The starting design is a 92-residue helical minibinder against a LuxR C-terminal-related transcriptional regulator from Streptomyces, possibly just one domain of that protein.

Target sequence: MELSILLLLFQGLGEAAIGRQLGLGHRTVQRRMRNLMIRWRVTGRVALGARAQELGLLAEDAPSGVPAGRPPPEGRPGGASGVSG

Starting binder: SLLSKEDIEYARRLVREYSKEDPKSALEEMKLLKKFLKEGKLSKKLAIILLVQMMVPAVRKYIKEYVKNMSKEELIEFIEVMIEEYEKLVSQ

Predicted structure:
Amino acid sequence: MELSILLLLFQGLGEAAIGRQLGLGHRTVQRRMRNLMIRWRVTGRVALGARAQELGLLAEDAPSGVPAGRPPPEGRPGGASGVSG
Amino acid sequence: SLLSKEDIEYARRLVREYSKEDPKSALEEMKLLKKFLKEGKLSKKLAIILLVQMMVPAVRKYIKEYVKNMSKEELIEFIEVMIEEYEKLVSQ
């Protein structure tokens, strides 16, 4: 249940929409998110999201952000993209 | 700055007019968002999702569309402008 809430939250759904999709009340969604934050010893949604990404739980986006091509091994070109004044 | 003046004013407007949470809590979250994005602990896509969820629901889709094509570096600067604006509100 908590994993389902996490996945929907990090797909961009708000708590009310998560509740509608999972058949849960808005307050139940909030309570389960708070309990997960306590269990994972994080405060706030940003830390919750970072912990979920670290644990590899965000299946919609691979943890390394691998869309189709092979991930670059460690060539971080730094990509100075897009300079438009 | 990588941002246009329009981008900077949009970031400030989001903070002043559309922020869901109180400025002190929002400031703490935005600083952590910047930190984790810079450190690679959050993908750009996830950082955008987290950023828009700090705003009132009515504007979330518009914000997402506005920032979706920003580079990571542009997004970091956008977040920095928001942090500065939150800092002004907290210091009032």
């Amino acid at each position: 249940m908590e994993l389902s809430i996490l996945l929907l939250l990090f797909q961009g759904l708000g708590e009310a929409a998560i509740g509608r999709q999972l058949g849960l009340g808005h307050r139940t969604v909030q309570r389960r998110m708070r309990n997960l934050m306590i269990r994972w010893r994080v405060t706030g949604r940003v830390a919750l999201g970072a912990r979920a990404q670290e644990l590899g739980l965000l299946a919609e986006d691979a943890p390394s952000g691998v869309p189709a091509g092979r991930p670059p091994p460690e060539g971080r070109p730094g990509g100075a993209s897009g300079v438009s004044g | 700055s990588l941002l246009s003046k329009e981008d900077i004013e949009y970031a400030r407007r989001l903070v002043r007019e559309y922020s869901k949470e109180d400025p002190k809590s929002a400031l703490e979250e935005m600083k952590l968002l910047k930190k984790f994005l810079k450190e690679g602990k959050l993908s750009k896509k996830l950082a955008i999702i987290l950023l828009v969820q700090m705003m009132v629901p009515a504007v979330r889709k518009y914000i997402k569309e506005y920032v979706k094509n920003m580079s990571k570096e542009e997004l970091i600067e956008f977040i920095e402008v928001m942090i500065e604006e939150y800092e002004k509100l907290v210091s009032q």

The binder's second helix gathers E29, L32, L33 and F36 around the target's V46. Its third helix lays L46, I49 and L50 against the target's F10, while the binder's Q53 hydrogen-bonds to the target's R45 and the backbone of L9 and L13. The loop between these helices meets the target's A50 and Q53.

Every structure and binding effect here comes from computation, not experiment. Mutations are always in the binder, and each candidate is built from and compared with the best design so far.

Q: Consider E to L at position 29 with K to R at position 45. Does this raise, lower or preserve predicted binding?

A: It lowers it sharply, leaving no reliable pose. E29 hydrogen-bonds to the backbone of the target's V46, which a leucine side chain cannot do. The binder's K45 only grazes the target's D61, so the lost bond is the likelier cause.

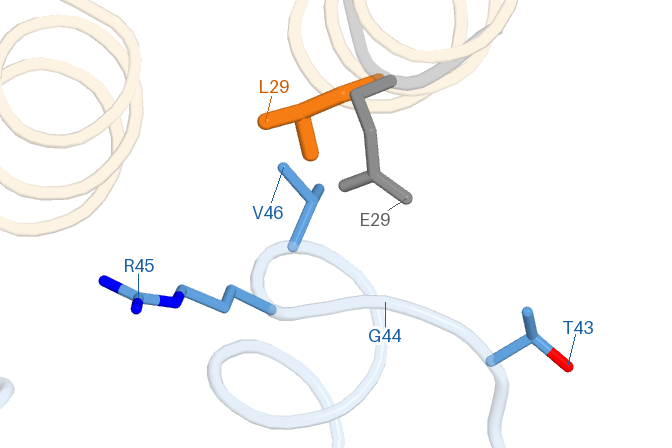
E to L at position 29, overlaid on the earlier pose near target G44, R45 and V46, with the old side chain gray, the new one orange and target residues blue. In every panel, a dashed line is a polar contact in that particular model; the text goes by what most predictions agree on, which may be fewer bonds.

Q: If we introduce I to H at position 49 and R to D at position 60, should we expect improvement?

A: No, expect a decline, with an uncertain placement. The binder's I49 rests on the target's F10 and Q11, where polar histidine may fit poorly. Its R60 has no steady target contact, though reversing that charge could affect the binder itself.

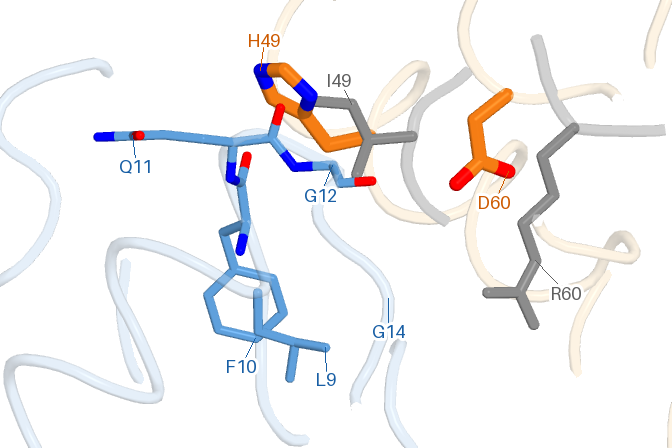
I to H at position 49 and R to D at position 60, shown with target F10, Q11 and G12.

Q: Gain, loss or no change from E to H at position 29 with L to F at position 42?

A: A large predicted loss, and no trustworthy complex. Histidine lacks the carboxylate that bonds to the target's V46 backbone, and phenylalanine adds bulk where the binder's L42 meets the target's A50. Either could be responsible.

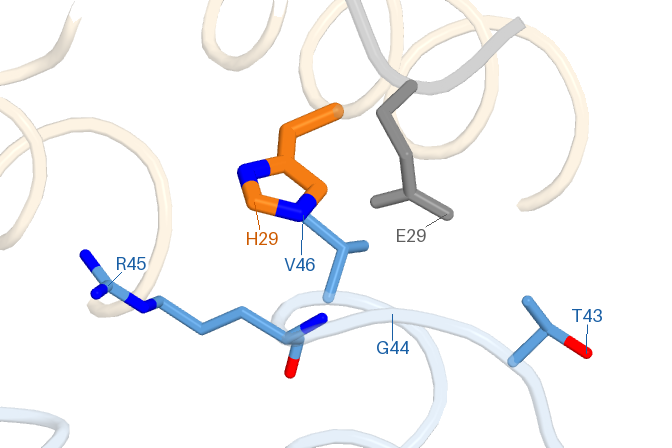
E to H at position 29, beside target G44, R45 and V46.

Q: Consider S to R at position 43 with I to V at position 49. What happens to predicted binding?

A: It rises, and both mutations are carried forward. Arginine keeps serine's backbone bond to the target's Q53, and its greater reach lets it pack on that residue and bond to the target's L58 backbone. The smaller valine gives up the target's Q11 but holds F10. The binder's L42 also picks up the target's G49.

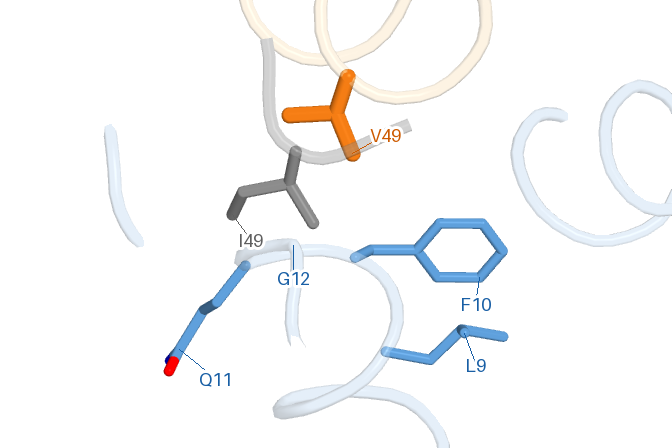
I to V at position 49, beside target F10, Q11 and G12.

Q: Should we expect improvement from F to A at position 36 and L to F at position 42?

A: No, expect a steep decline, with no dependable pose. The binder's F36 covers the target's V46, A47 and A50, and alanine probably leaves a gap. Phenylalanine at 42, against the target's G49 and A50, evidently does not compensate and may add crowding.

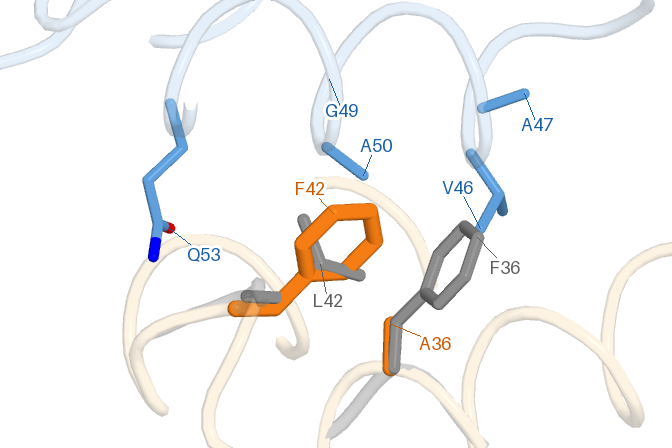
F to A at position 36 and L to F at position 42, overlaid on the earlier pose near target V46, G49 and A50.

Q: Gain, loss or no change from R to S at position 43 with Q to S at position 53?

A: A predicted loss. Serine at 43 retains only the backbone bond to the target's Q53. Serine at 53 still bonds to the target's R45 but misses the L9 backbone. The pose shifts, and the binder's K41 loses its bond to the target's Q53. Both serines seem too short to replace the old contacts.

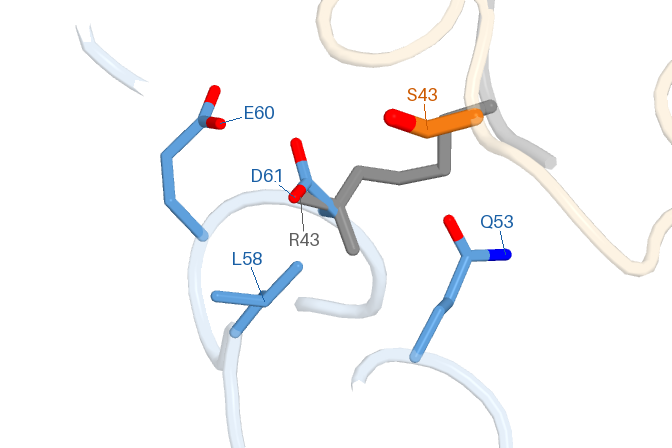
R to S at position 43, near target Q53, L58 and E60.

Q: Consider L to Q at position 32 with K to H at position 41. Is predicted binding raised, lowered or preserved?

A: Lowered. Glutamine keeps contact with the target's V46 but loses A47, and a polar amide probably suits this nonpolar patch poorly. Histidine only brushes the target's A50 and Q53, without lysine's backbone bond. The binder's E29 also loses its hydrogen bond to the target's V46.

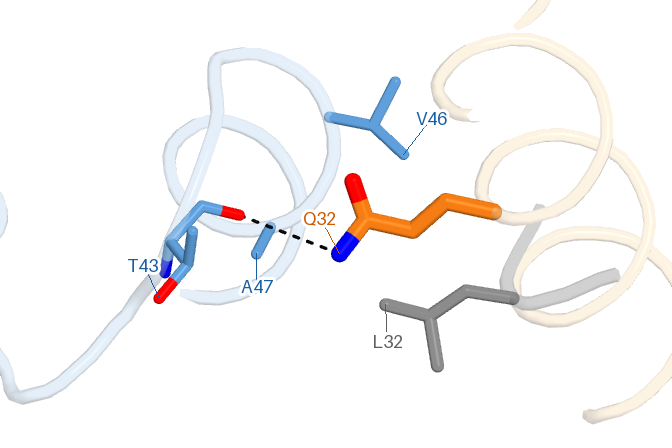
L to Q at position 32, beside target V46 and A47.

Q: If we introduce L to V at position 42 and Q to L at position 53, should the binder improve?

A: No, expect no meaningful change, so neither is kept. Valine holds the target's A50 but loses G49. Leucine trades hydrogen bonds to the target's L9 and R45 for packing on L9, while the binder's E21 gains a salt bridge to that R45. These gains may offset the losses.

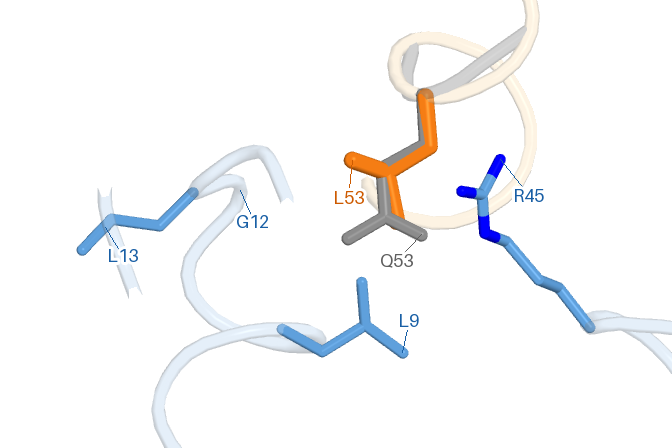
Q to L at position 53, with the old binder overlaid on the new pose near target L9, L13 and R45.

Q: Gain, loss or no change from L to Y at position 46 with L to I at position 50?

A: A predicted gain, and both are carried forward. Tyrosine keeps the target's F10 and L58 while losing G49, and its ring may suit the aromatic F10. Isoleucine retains the target's F10, R45 and V46. The binder's V49 reaches the target's G12, and the binder's Q53 switches its backbone partner from L9 to L13. Packing on the target's A47 and A50 diminishes, so the contacts alone do not clearly explain the gain.

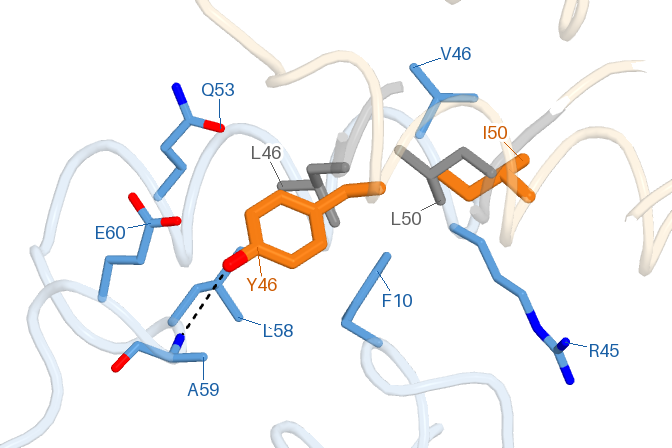
L to Y at position 46 and L to I at position 50, near target F10, R45, V46 and L58.

Q: Consider E to K at position 29 with Y to P at position 46. How does predicted binding respond?

A: It falls sharply, and the placement becomes unreliable. E29 now accepts hydrogen bonds from the backbone of the target's R45 and V46, a role lysine cannot fill. Proline removes the ring lying on the target's F10 and L58 and may distort the binder's third helix.

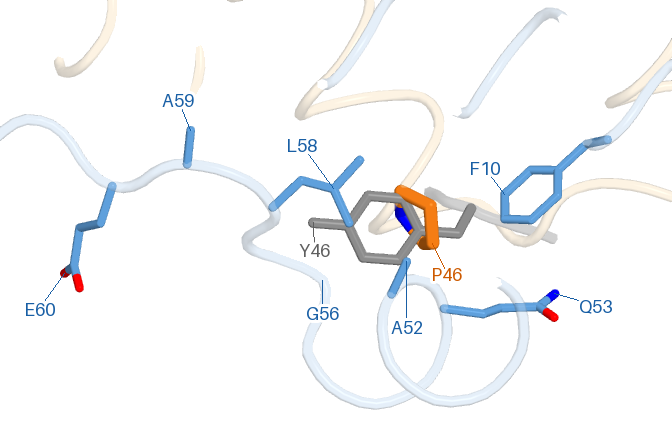
Y to P at position 46, near target F10, L58 and A59.

Q: Should we expect improvement from E to F at position 29 and L to N at position 42?

A: No, expect a large decline, with no credible pose. Phenylalanine offers no hydrogen-bond acceptor to the target's R45 and V46 backbone. Asparagine puts a polar group where leucine lies on the target's G49, which may add to the cost.

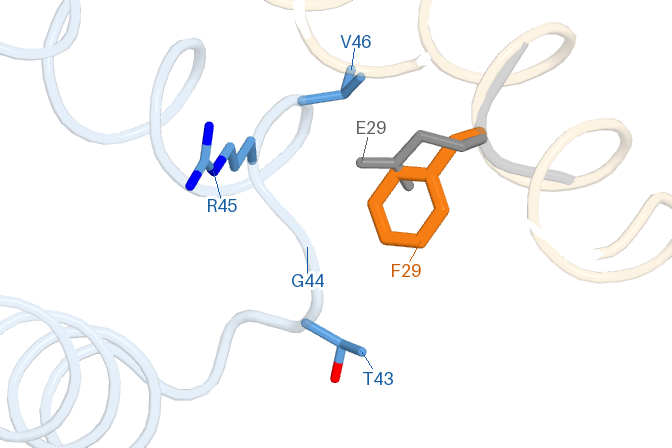
E to F at position 29, overlaid on the earlier pose near target G44, R45 and V46.

Q: Gain, loss or no change from E to Y at position 29 with Q to W at position 53?

A: A large predicted loss, with the binder's position unresolved. Tyrosine can hydrogen-bond, but its size and lack of charge probably make it a poor substitute for glutamate. Tryptophan may be too bulky where glutamine bridges the target's L13 and R45.

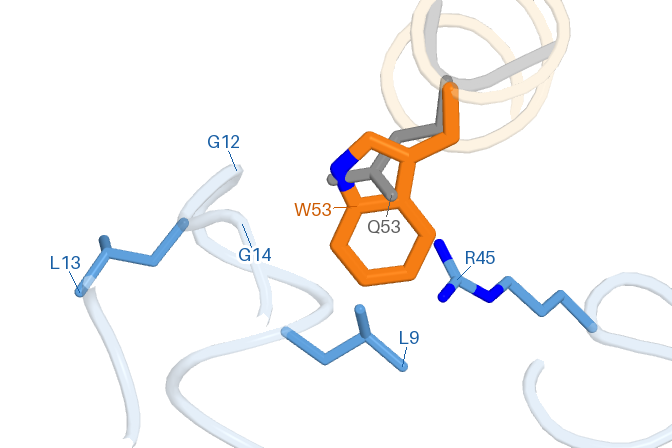
Q to W at position 53, overlaid on the earlier pose near target L9, L13 and R45.

Q: Consider K to I at position 45 with I to V at position 50. Does this raise, lower or preserve predicted binding?

A: It raises it, and both are carried forward. Isoleucine exchanges lysine's salt bridge with the target's E60 for packing on D61. Valine releases the target's V46 but keeps F10 and R45. The binder's R43 regains its bond to the target's L58 backbone, and its Y46 reaches A59. A closer fit along this target loop may outweigh the lost salt bridge.

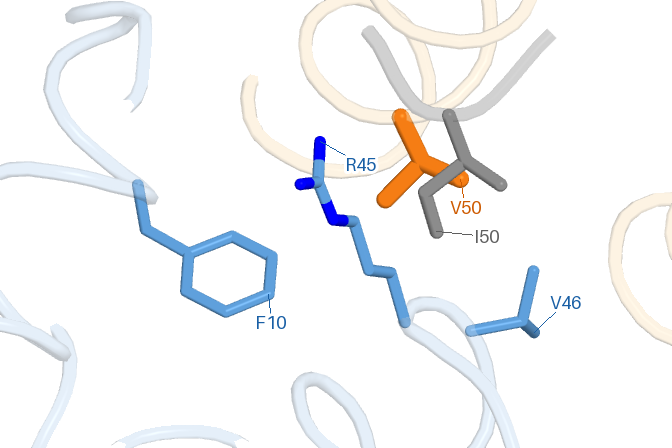
I to V at position 50, beside target F10, R45 and V46.

Q: If we introduce I to L at position 45 and V to K at position 50, should we expect improvement?

A: No, expect a steep decline and no convincing complex. Leucine is a modest change beside the target's D61. Lysine is the stronger suspect, since it would press a positive charge against the target's F10 and like-charged R45.

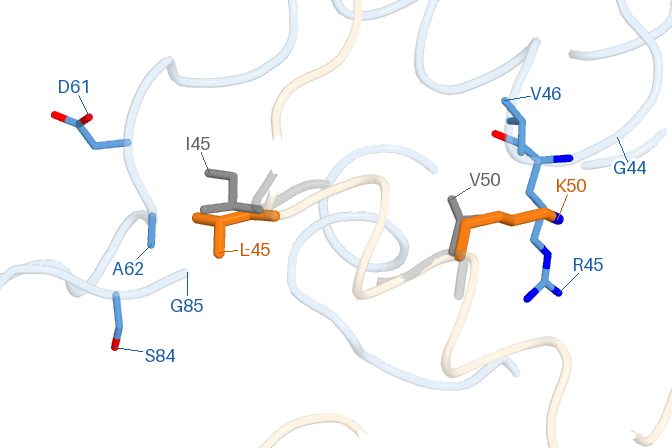
I to L at position 45 and V to K at position 50, overlaid on the earlier pose near target R45, V46 and D61.

Q: Gain, loss or no change from F to W at position 36 with N to H at position 69?

A: A large predicted loss, without a settled pose. The binder's F36 fits against the target's V46 and A50, where tryptophan's larger ring may lack room. The binder's N69 has no steady target contact, although an indirect effect remains possible.

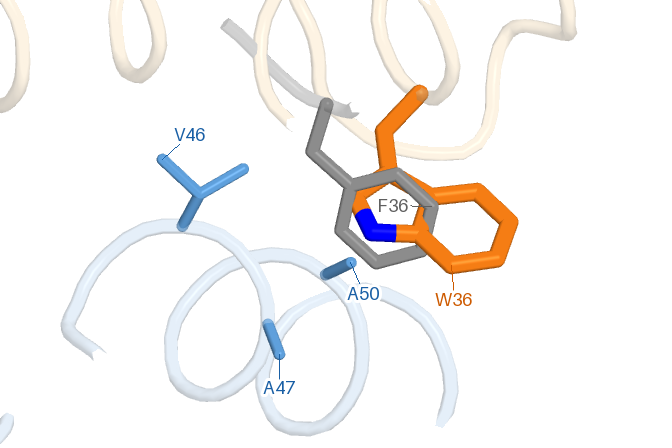
F to W at position 36, beside target V46, A47 and A50.

Q: Consider L to I at position 32 with K to V at position 64. What happens to predicted binding?

A: It drops greatly, and no pose can be trusted. The binder's L32 touches the target's V46, while its K64 makes no lasting contact. That hardly explains so large an effect, but both replacements branch close to the backbone and may unsettle their helices.

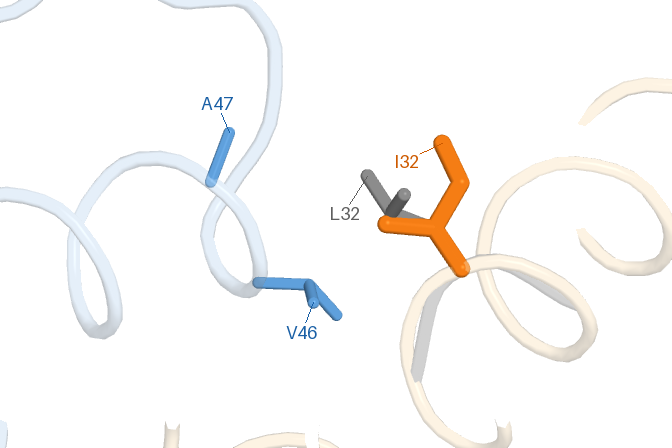
L to I at position 32, overlaid on the earlier pose near target V46 and A47.

Q: Should we expect improvement from V to I at position 49 and Q to M at position 53?

A: No, expect a decline. Isoleucine keeps the target's F10 but swaps G12 for Q11. Methionine loses glutamine's hydrogen bonds to the target's L9, L13 and R45 and only skims the surface. Unlike the earlier leucine, it seems to offer little packing in return.

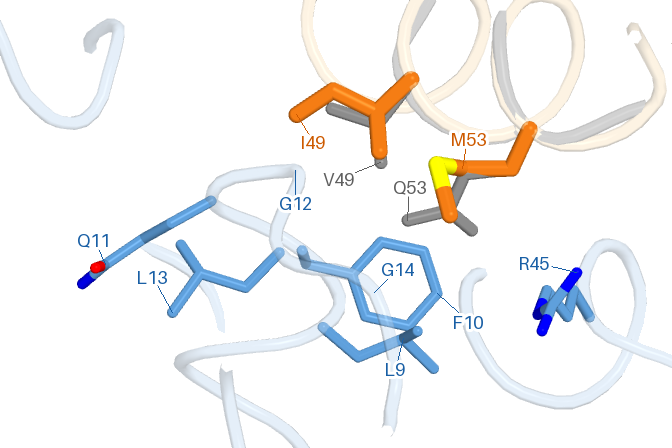
V to I at position 49 and Q to M at position 53, with the old binder overlaid on the new pose near target F10, L13 and R45.

The best design overall has a confidently modelled interface and is predicted to bind far better than the start. It carries S to R at position 43, K to I at 45, L to Y at 46, I to V at 49 and L to V at 50.

Final binder: SLLSKEDIEYARRLVREYSKEDPKSALEEMKLLKKFLKEGKLRKIYAIVVLVQMMVPAVRKYIKEYVKNMSKEELIEFIEVMIEEYEKLVSQ

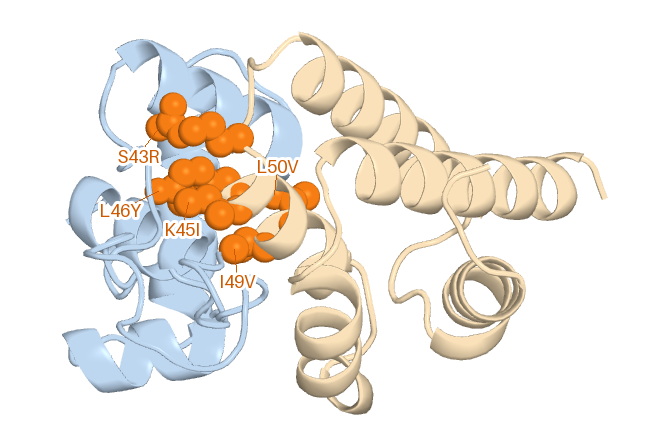
The whole final complex, with the target pale blue, the binder pale orange and side chains that differ from the start as orange spheres.

Because mutations came in pairs, preferences at single positions are inferences. Around the target's V46, the predictions favor glutamate at binder position 29 to accept backbone hydrogen bonds, with L32, L33 and F36 supplying nonpolar packing. Every candidate that changes position 29, 32 or 36 fares worse.

Against the target's F10, the predictions favor tyrosine at binder position 46 and compact valines at 49 and 50. Along the target's L58 to D61, they favor a long arginine at 43 and isoleucine at 45. Binder position 42 suits a modest aliphatic side chain, and glutamine at 53 links the target's R45 to its L9 and L13 backbone, although a candidate with leucine there breaks even.

The predictions argue against losing the carboxylate at binder position 29, placing polar or charged groups on the nonpolar patches, putting proline in the third helix, and adding bulkier rings at 36, 42 or 53.